User: The target is a MaoC-like domain-containing protein from Chloroflexota, possibly a single domain of it. What site does the binder, a 120-residue nanobody, cover?

Target sequence: MGSDVAVSAYLEKPRRRGGLEFITAVCTVTSGSTKSLTSKSTVLVPSETPREGAAREESAAESAVESGLTPVAKAITQEQLNAYAVASGDDNPLHLDAEFATKTQFGGIIAHGMLTLAFISEMMAHAHGRAWLKSGALRVRFKGAAYVGDRVQAWGNLTKEQDSAKTYSVGVKNSTSGQDLITGTASLNIE

Starting nanobody: QVQLQESGGGLVQAGGSLRLSCAASGSTFDIILMGWYRQAPGKQRELLASITNGGPTYYADSVKDRFTISRDNAKNTVYLQINSLKPEDTAVYYCNSYNGVMGPFFLQYWGQGTQVTVSS

Structure prediction before any mutation:
């Protein structure tokens, strides 16, 4: 039984500006048996996606053939978090001020959790395009934080396919620490 | 779900002081930290101060010598003492809570704000 927080989300139509992609998640959060919170968050994703380099696509294709998805790898930087804070309005010093963040229970600056969640959505959107945008859903558990300087990777594997519905096991792994940051499922209808 | 209620705003002469209060109710167990923001007409909301459940605080440079954030855990209430007020401190002051349920995923809740007006 997953005793962690469960997040169910759907994505609104993405918007693009200045080489960045704005993805809005409408999230329902469940903790334990009773709490259900609904929130709307816009996630800024750095645009590395629309590249047509043959060498890069061949490397991604090797991973995608095995999983059916192209993994998304990101380095977590303070510049990225600063940009996300401006775009989202979430400028809490936990993400921006090292002196303060060191004194918190996290011991350092951590990435916004919605930013790491968006890497799963980016991976799914790359694989399924409009079908993901139309019917995509994520149900995930947050298990840990990414710190500035960490490298993280979104991953996924197909686990069920029935009629037009596909379900994937997905997550984000902290490649630097080896820890899972997010685990869960992604689902969509190909129709 | 958390509900935040600010109080303590009003009209004050320059050089004066006010103590703002923010009472949290509802699902307060998940609150990781609380903070105060302000927004003057035509300007963006700016962070002023934050306080963790454990006590550590953050202050924006613009106010760190004049503002003090504190909390009363028994009342689930956070205070902002604002001293040596200047006309440029005139704004709506908002309380904010940062609610974590597991690590890096946080929900934000906002109060409705309390007006502070500083006359010369």
């Amino acid at each position: 039984m997953g005793s962690d927080v469960a997040v169910s989300a759907y994505l609104e139509k993405p918007r693009r500006r200045g080489g960045l992609e704005f993805i809005t998640a409408v999230c329902t959060v469940t903790s334990g048996s009773t709490k259900s919170l609904t929130s709307k968050s816009t996630v800024l994703v750095p645009s590395e996606t629309p590249r047509e380099g043959a060498a890069r696509e061949e490397s991604a294709a090797e991973s995608a053939v095995e999983s059916g998805l192209t993994p998304v790898a990101k380095a977590i930087t303070q510049e990225q978090l600063n940009a996300y804070a401006v775009a989202s309005g979430d400028d809490n010093p936990l993400h921006l001020d090292a002196e303060f963040a060191t004194k918190t229970q996290f011991g350092g600056i951590i990435a916004h959790g919605m930013l790491t969640l968006a890497f799963i959505s980016e991976m799914m959107a790359h694989a399924h395009g409009r079908a993901w945008l139309k019917s995509g859903a994520l149900r995930v558990r947050f298990k840990g934080a990414a710190y500035v300087g960490d490298r993280v990777q979104a991953w996924g594997n197909l686990t069920k396919e029935q009629d037009s519905a596909k379900t994937y096991s997905v997550g984000v792994k902290n490649s630097t620490s080896g820890q899972d940051l997010i685990t869960g499922t992604a689902s969509l209808n190909i129709e | 779900q958390v509900q935040l209620q600010e109080s303590g705003g009003g009209l004050v002469q320059a050089g004066g002081s006010l103590r703002l209060s923010c009472a949290a109710s509802g699902s307060t167990f998940d609150i990781i930290l609380m903070g105060w923001y302000r927004q003057a007409p035509g300007k963006q909301r700016e962070l002023l101060a934050s306080i963790t459940n454990g006590g550590p605080t953050y202050y924006a440079d613009s106010v760190k010598d004049r503002f003090t954030i504190s909390r009363d855990n028994a009342k689930n209430t956070v205070y902002l003492q604002i001293n040596s007020l200047k006309p440029e401190d005139t704004a709506v002051y908002y309380c904010n809570s940062y609610n974590g349920v597991m690590g890096p995923f946080f929900l934000q809740y906002w109060g409705q704000g309390t007006q502070v007006t500083v006359s010369s």

Model: With each chain numbered sequentially, the site spans the target's loops and helices from Asp90 to Met114, plus neighboring strands and the stretch around Phe142. It mixes hydrophobic side chains with acidic ones. All structures and outcomes here are model predictions, untested by experiment.

User: What is the verdict on Q108R, in CDR3?

Model: Strongly detrimental, by prediction. The binder's Gln108 hydrogen-bonds to the target's Asp90, whereas the arginine variant cannot be placed reliably. Arginine might seem a natural partner for aspartate, so the contacts leave this unexplained.

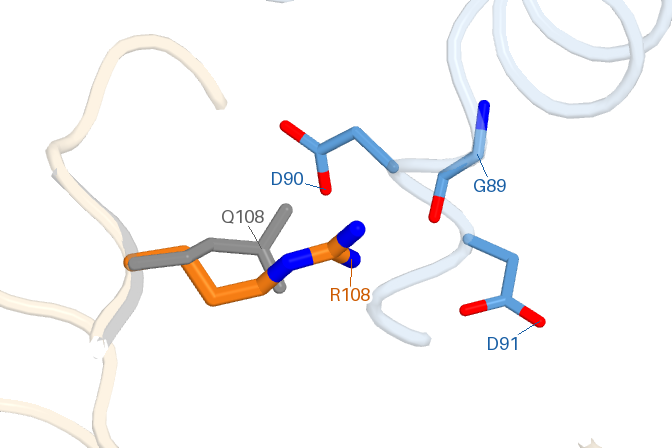
Q108R near the target's Asp90 and Asp91, with the old side chain gray, the new one orange and target residues blue. Only one of the repeated predictions is pictured each time, with dashes for its possible hydrogen bonds; the text counts only contacts that most of the models share.

User: If F106R were the only difference from the parent sequence, would binding stay the same?

Model: No, it is predicted to fall sharply. The binder's Phe106, in CDR3, nestles against the target's Leu94, His95, Phe106 and Ile110. With arginine, no dependable complex emerges, probably because a charge replaces a ring in largely nonpolar surroundings.

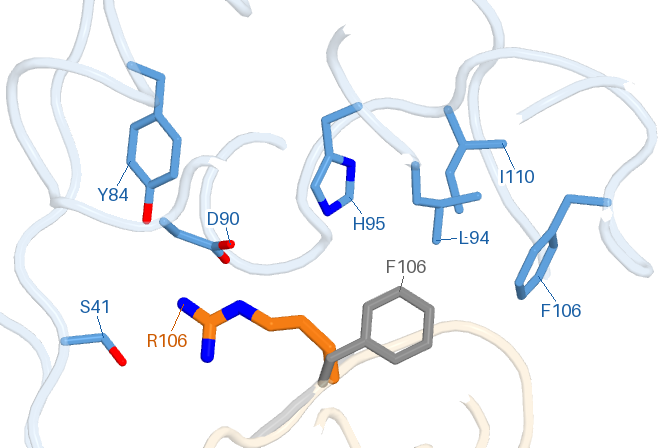
F106R with the target's Leu94, His95, Phe106 and Ile110.

User: Before I put M102Q on the order sheet, does it hurt binding?

Model: No, it is predicted to help. Met102, in CDR3, lies against the target's Val5 and Phe142. Glutamine keeps the Phe142 contact, trades Val5 for Pro46 and adds a hydrogen bond to the Phe142 backbone. An amide can pair with exposed backbone far better than methionine can, which plausibly explains the gain. M102Q joins the parent sequence.

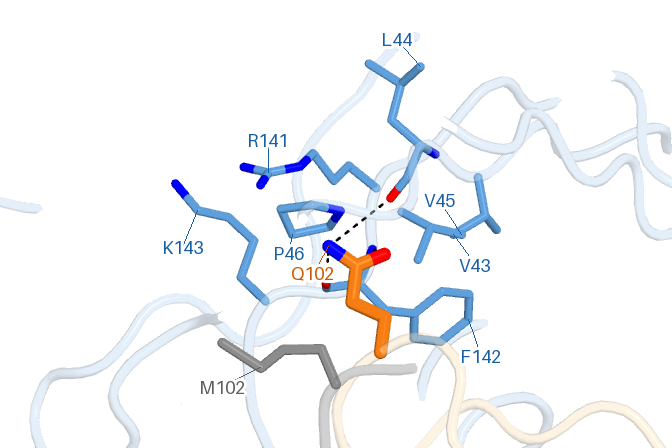
M102Q with the target's Leu44, Pro46, Arg141 and Phe142.

User: Could T52H give the binder a tighter hold?

Model: No, the modelled hold is much looser. Thr52, in CDR2, rests on the target's Phe100, and histidine leaves the binding mode uncertain. Its ring may be too bulky for the space.

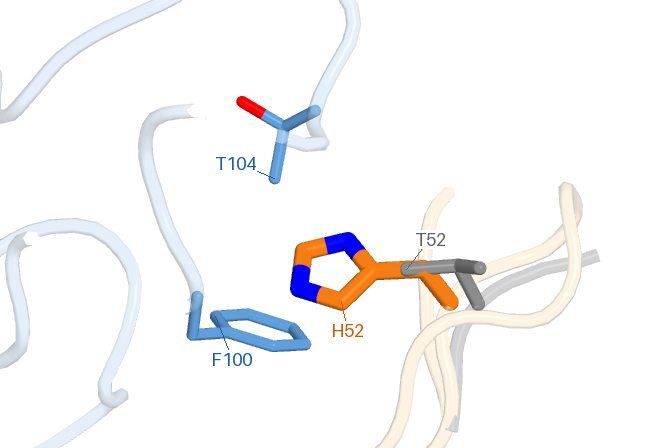
T52H beside the target's Phe100 and Thr104.

User: And the verdict on Y58Q?

Model: Predicted to be very harmful. Tyr58, in CDR2, lies across the target's Pro93, Asp97 and Phe100, while the glutamine variant finds no convincing position. Aromatic rings pack well against proline and phenylalanine, and a flexible amide probably cannot supply that broad surface.

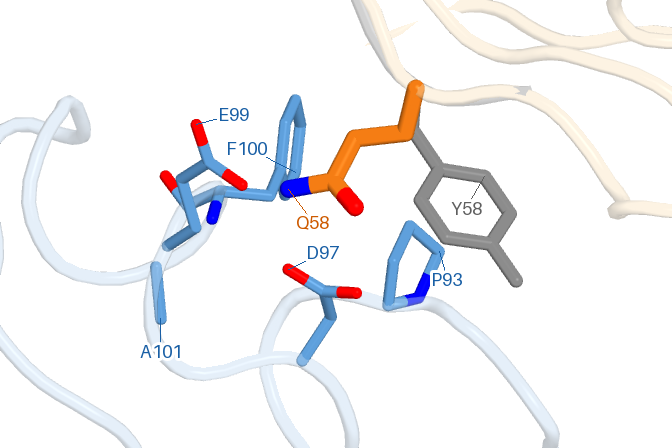
Y58Q with the target's Pro93, Asp97 and Phe100.

User: With G103P as the only difference, would binding be unchanged?

Model: No, it is expected to increase. Gly103, in CDR3, only grazes the target's Phe106, whereas proline sits firmly against it. Proline adds nonpolar surface and restricts the backbone, so it may also hold the loop in a suitable shape. The parent sequence now carries M102Q/G103P.

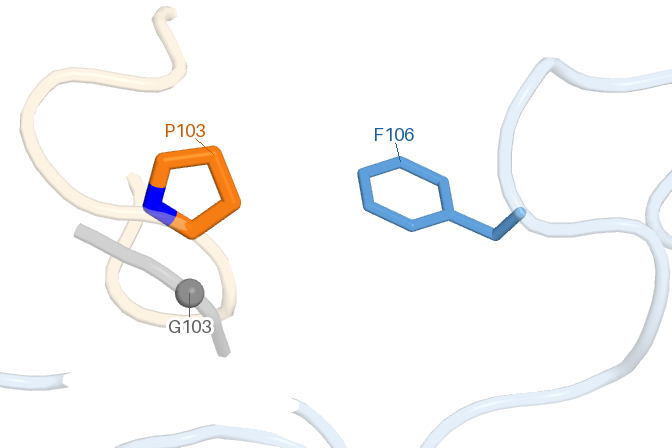
G103P beside the target's Phe106.

User: Would ordering S50N cost me any binding?

Model: Yes, predicted binding suffers badly. Ser50, in CDR2, makes only glancing contact with the target's Pro93 and Phe100, and asparagine yields no trustworthy arrangement. A larger polar group may crowd this nonpolar patch.

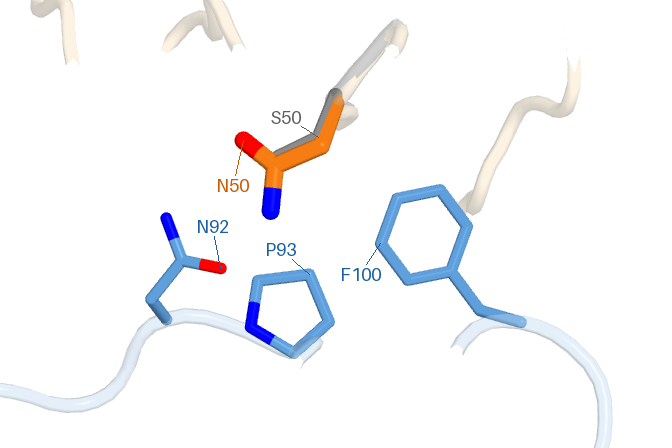
S50N with the target's Asn92, Pro93 and Phe100.

User: Might I32L tighten the grip?

Model: No, the predicted grip stays similar. Ile32, in CDR1, brushes the target's Gln105 and Phe106. Leucine does likewise and also skims Leu94, but such light contacts seem to matter little. The parent sequence keeps isoleucine.

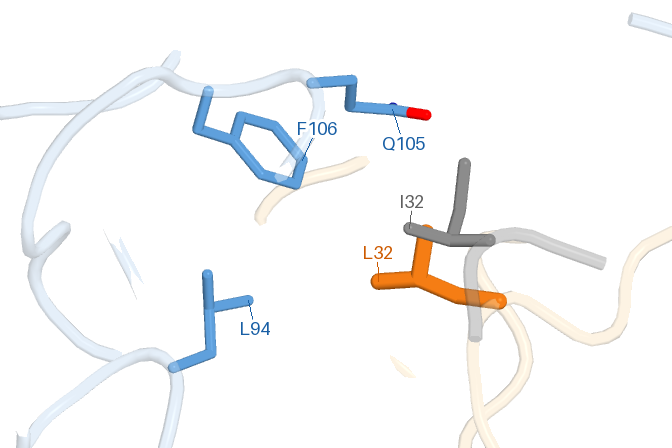
I32L near the target's Leu94, Gln105 and Phe106.

User: What is the call on Y58N?

Model: A large predicted loss. Tyrosine's packing against the target's Pro93, Asp97 and Phe100 gives way to a complex the model cannot settle on. Both amides fare poorly here, which suggests that the ring's size and flat face matter.

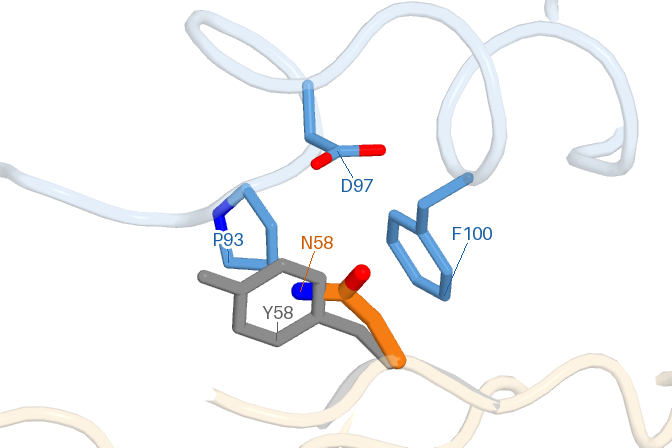
Y58N with the target's Pro93, Asp97 and Phe100.

User: If only T52L changed, would binding hold steady?

Model: No, computed binding drops steeply. Threonine contacts the target's Phe100, but the leucine variant has no well-defined placement. Leucine should suit phenylalanine chemically, so this result and the histidine one together point to limited room, or to a need for threonine's own shape or hydroxyl.

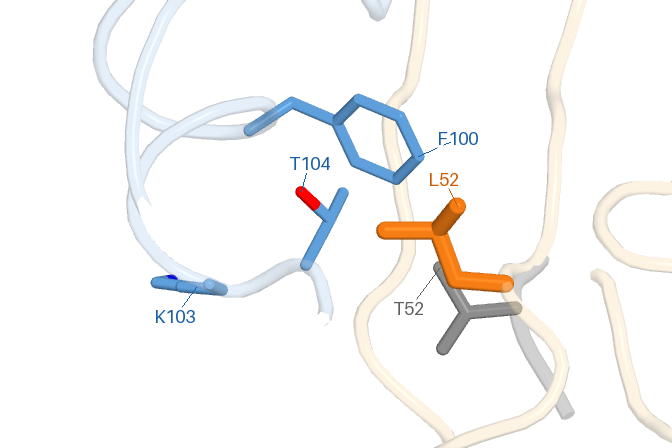
T52L with the target's Phe100, Lys103 and Thr104.

User: Before T57F goes on the order sheet, does it do any harm?

Model: Yes, a great deal in the prediction. Thr57, in CDR2, hardly reaches the target's Phe100, and with phenylalanine the complex is unresolved. So faint a contact does not explain the loss, though the ring might disturb the neighboring binder residues.

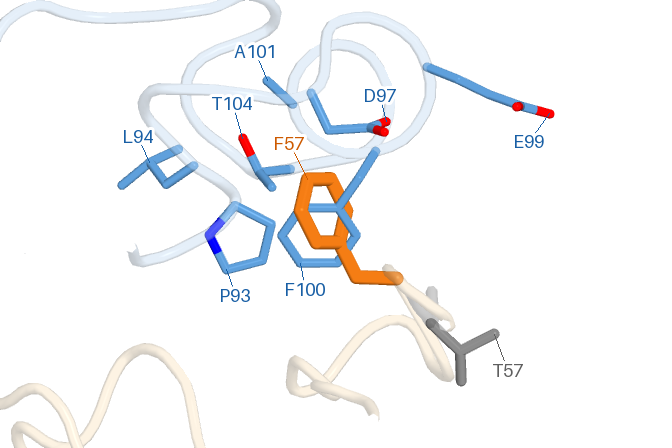
T57F near the target's Pro93, Asp97 and Phe100.

User: Could L33I make for a firmer hold?

Model: Yes, the predicted hold is firmer. Leu33, in CDR1, touches the target's Asn92 and Phe100. Isoleucine keeps Phe100 and exchanges polar Asn92 for Leu94, probably a better hydrophobic match. Elsewhere, the binder's Ser50 now presses on the target's Pro93, and its Leu107 on the target's Ile23, so the benefit may not be purely local. The parent sequence becomes L33I/M102Q/G103P.

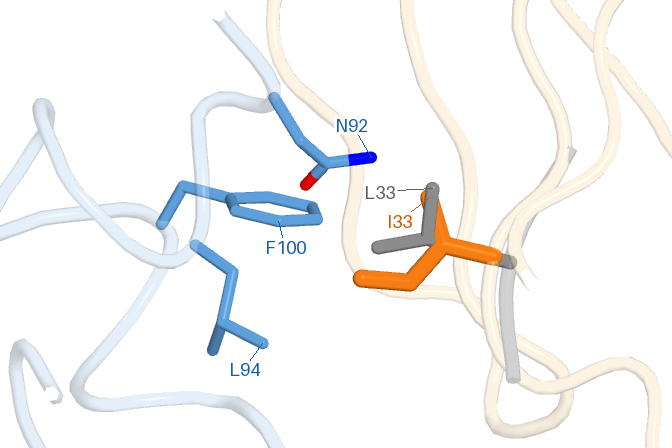
L33I with the target's Asn92, Leu94 and Phe100.

User: What is the verdict on I33R?

Model: Severely detrimental, as modelled. Ile33 fits against the target's Leu94 and Phe100, while arginine gives no credible bound structure. A long, charged side chain likely suits this spot far less than compact leucine or isoleucine does.

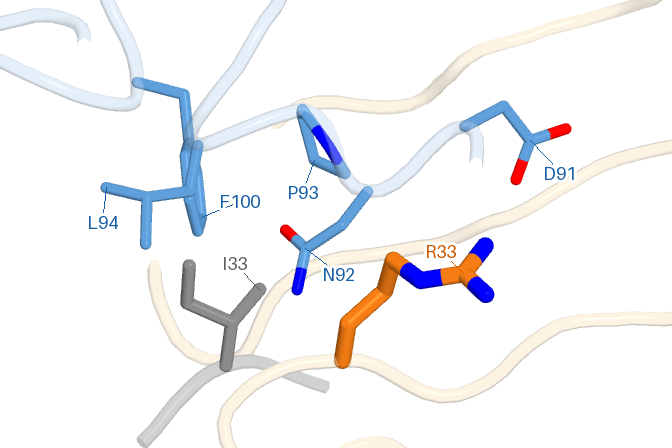
I33R with the target's Asp91, Leu94 and Phe100.

User: Would P104R alone leave binding as it is?

Model: No, it is expected to weaken greatly. Pro104, in CDR3, makes a backbone-to-backbone hydrogen bond with the target's Gly113 and fits closely against Gly113, Phe142, Gly144 and Ala145. The arginine variant cannot be positioned with confidence. It probably overfills the space and loses the bend that proline imposes.

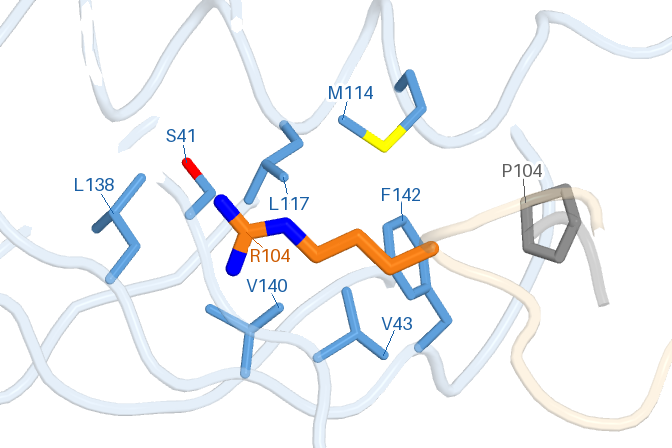
P104R with the target's Val43, Met114, Val140 and Phe142.

User: If I order P56Y, does binding suffer?

Model: Yes, heavily, according to the prediction. Pro56, in CDR2, leans on the target's Lys103, and tyrosine leaves the binder's position in doubt. Added bulk or a changed loop shape could be responsible, but the contacts cannot distinguish them.

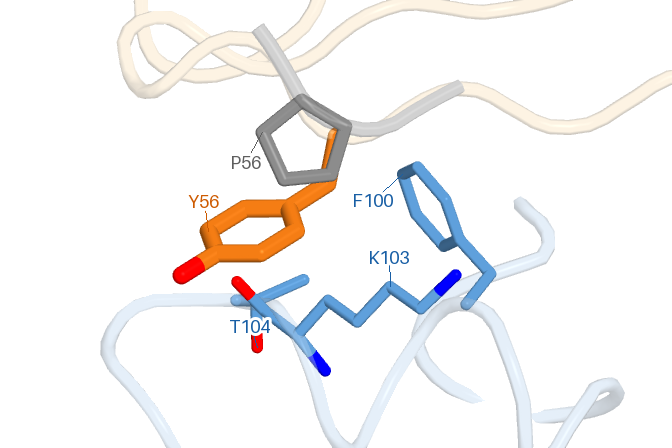
P56Y with the target's Phe100, Lys103 and Thr104.

User: Which design comes out best overall?

Model: L33I/M102Q/G103P, which is predicted to bind far better than the starting nanobody and has a confidently modelled interface.

Final sequence: QVQLQESGGGLVQAGGSLRLSCAASGSTFDIIIMGWYRQAPGKQRELLASITNGGPTYYADSVKDRFTISRDNAKNTVYLQINSLKPEDTAVYYCNSYNGVQPPFFLQYWGQGTQVTVSS

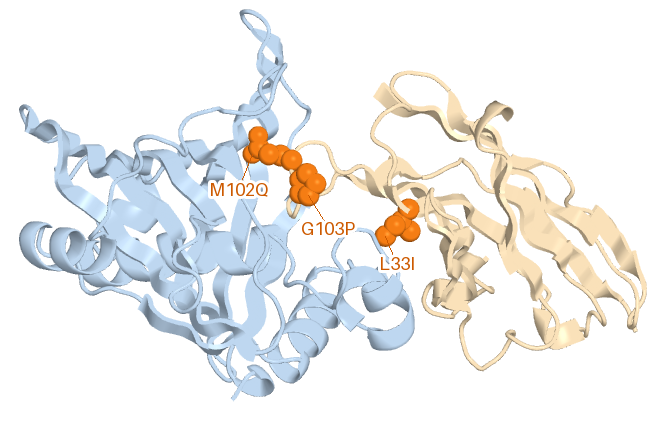
The final complex, with the target pale blue, the binder pale orange and the side chains that differ from the start as orange spheres.

User: So what does this target want from a binder?

Model: The predictions favor a closely fitting, largely nonpolar CDR3 with well-placed hydrogen bonds. The binder's Gln102 supplies an amide that, in the final model, bonds to the target's backbone at Leu44 and Phe142. Pro103 meets the target's Phe106, Pro104 fits beside its Gly113, and the binder's Phe106 fills the patch around Leu94 and Ile110.

Around the target's Pro93, Leu94 and Phe100, the predictions favor isoleucine at binder position 33, an aromatic ring at 58, and small residues at 50, 52 and 57. Pro56 is worth keeping against the target's Lys103, while position 32 accepts either isoleucine or leucine.

Other binder contacts appear in the model but are not probed by any edit. Phe105 and Leu107 cover the target's Leu11 and Ile23, and Leu47 covers Pro93. Tyr37 hydrogen-bonds to the target's Asp91, Tyr98 to Asp90 and His95, and Gln1 to Arg16.

The predictions argue against extra bulk at binder positions 50, 52, 56 and 57, and against amides at 58. They also disfavor arginine at 33, 104, 106 and 108, despite the acidic residues in the site.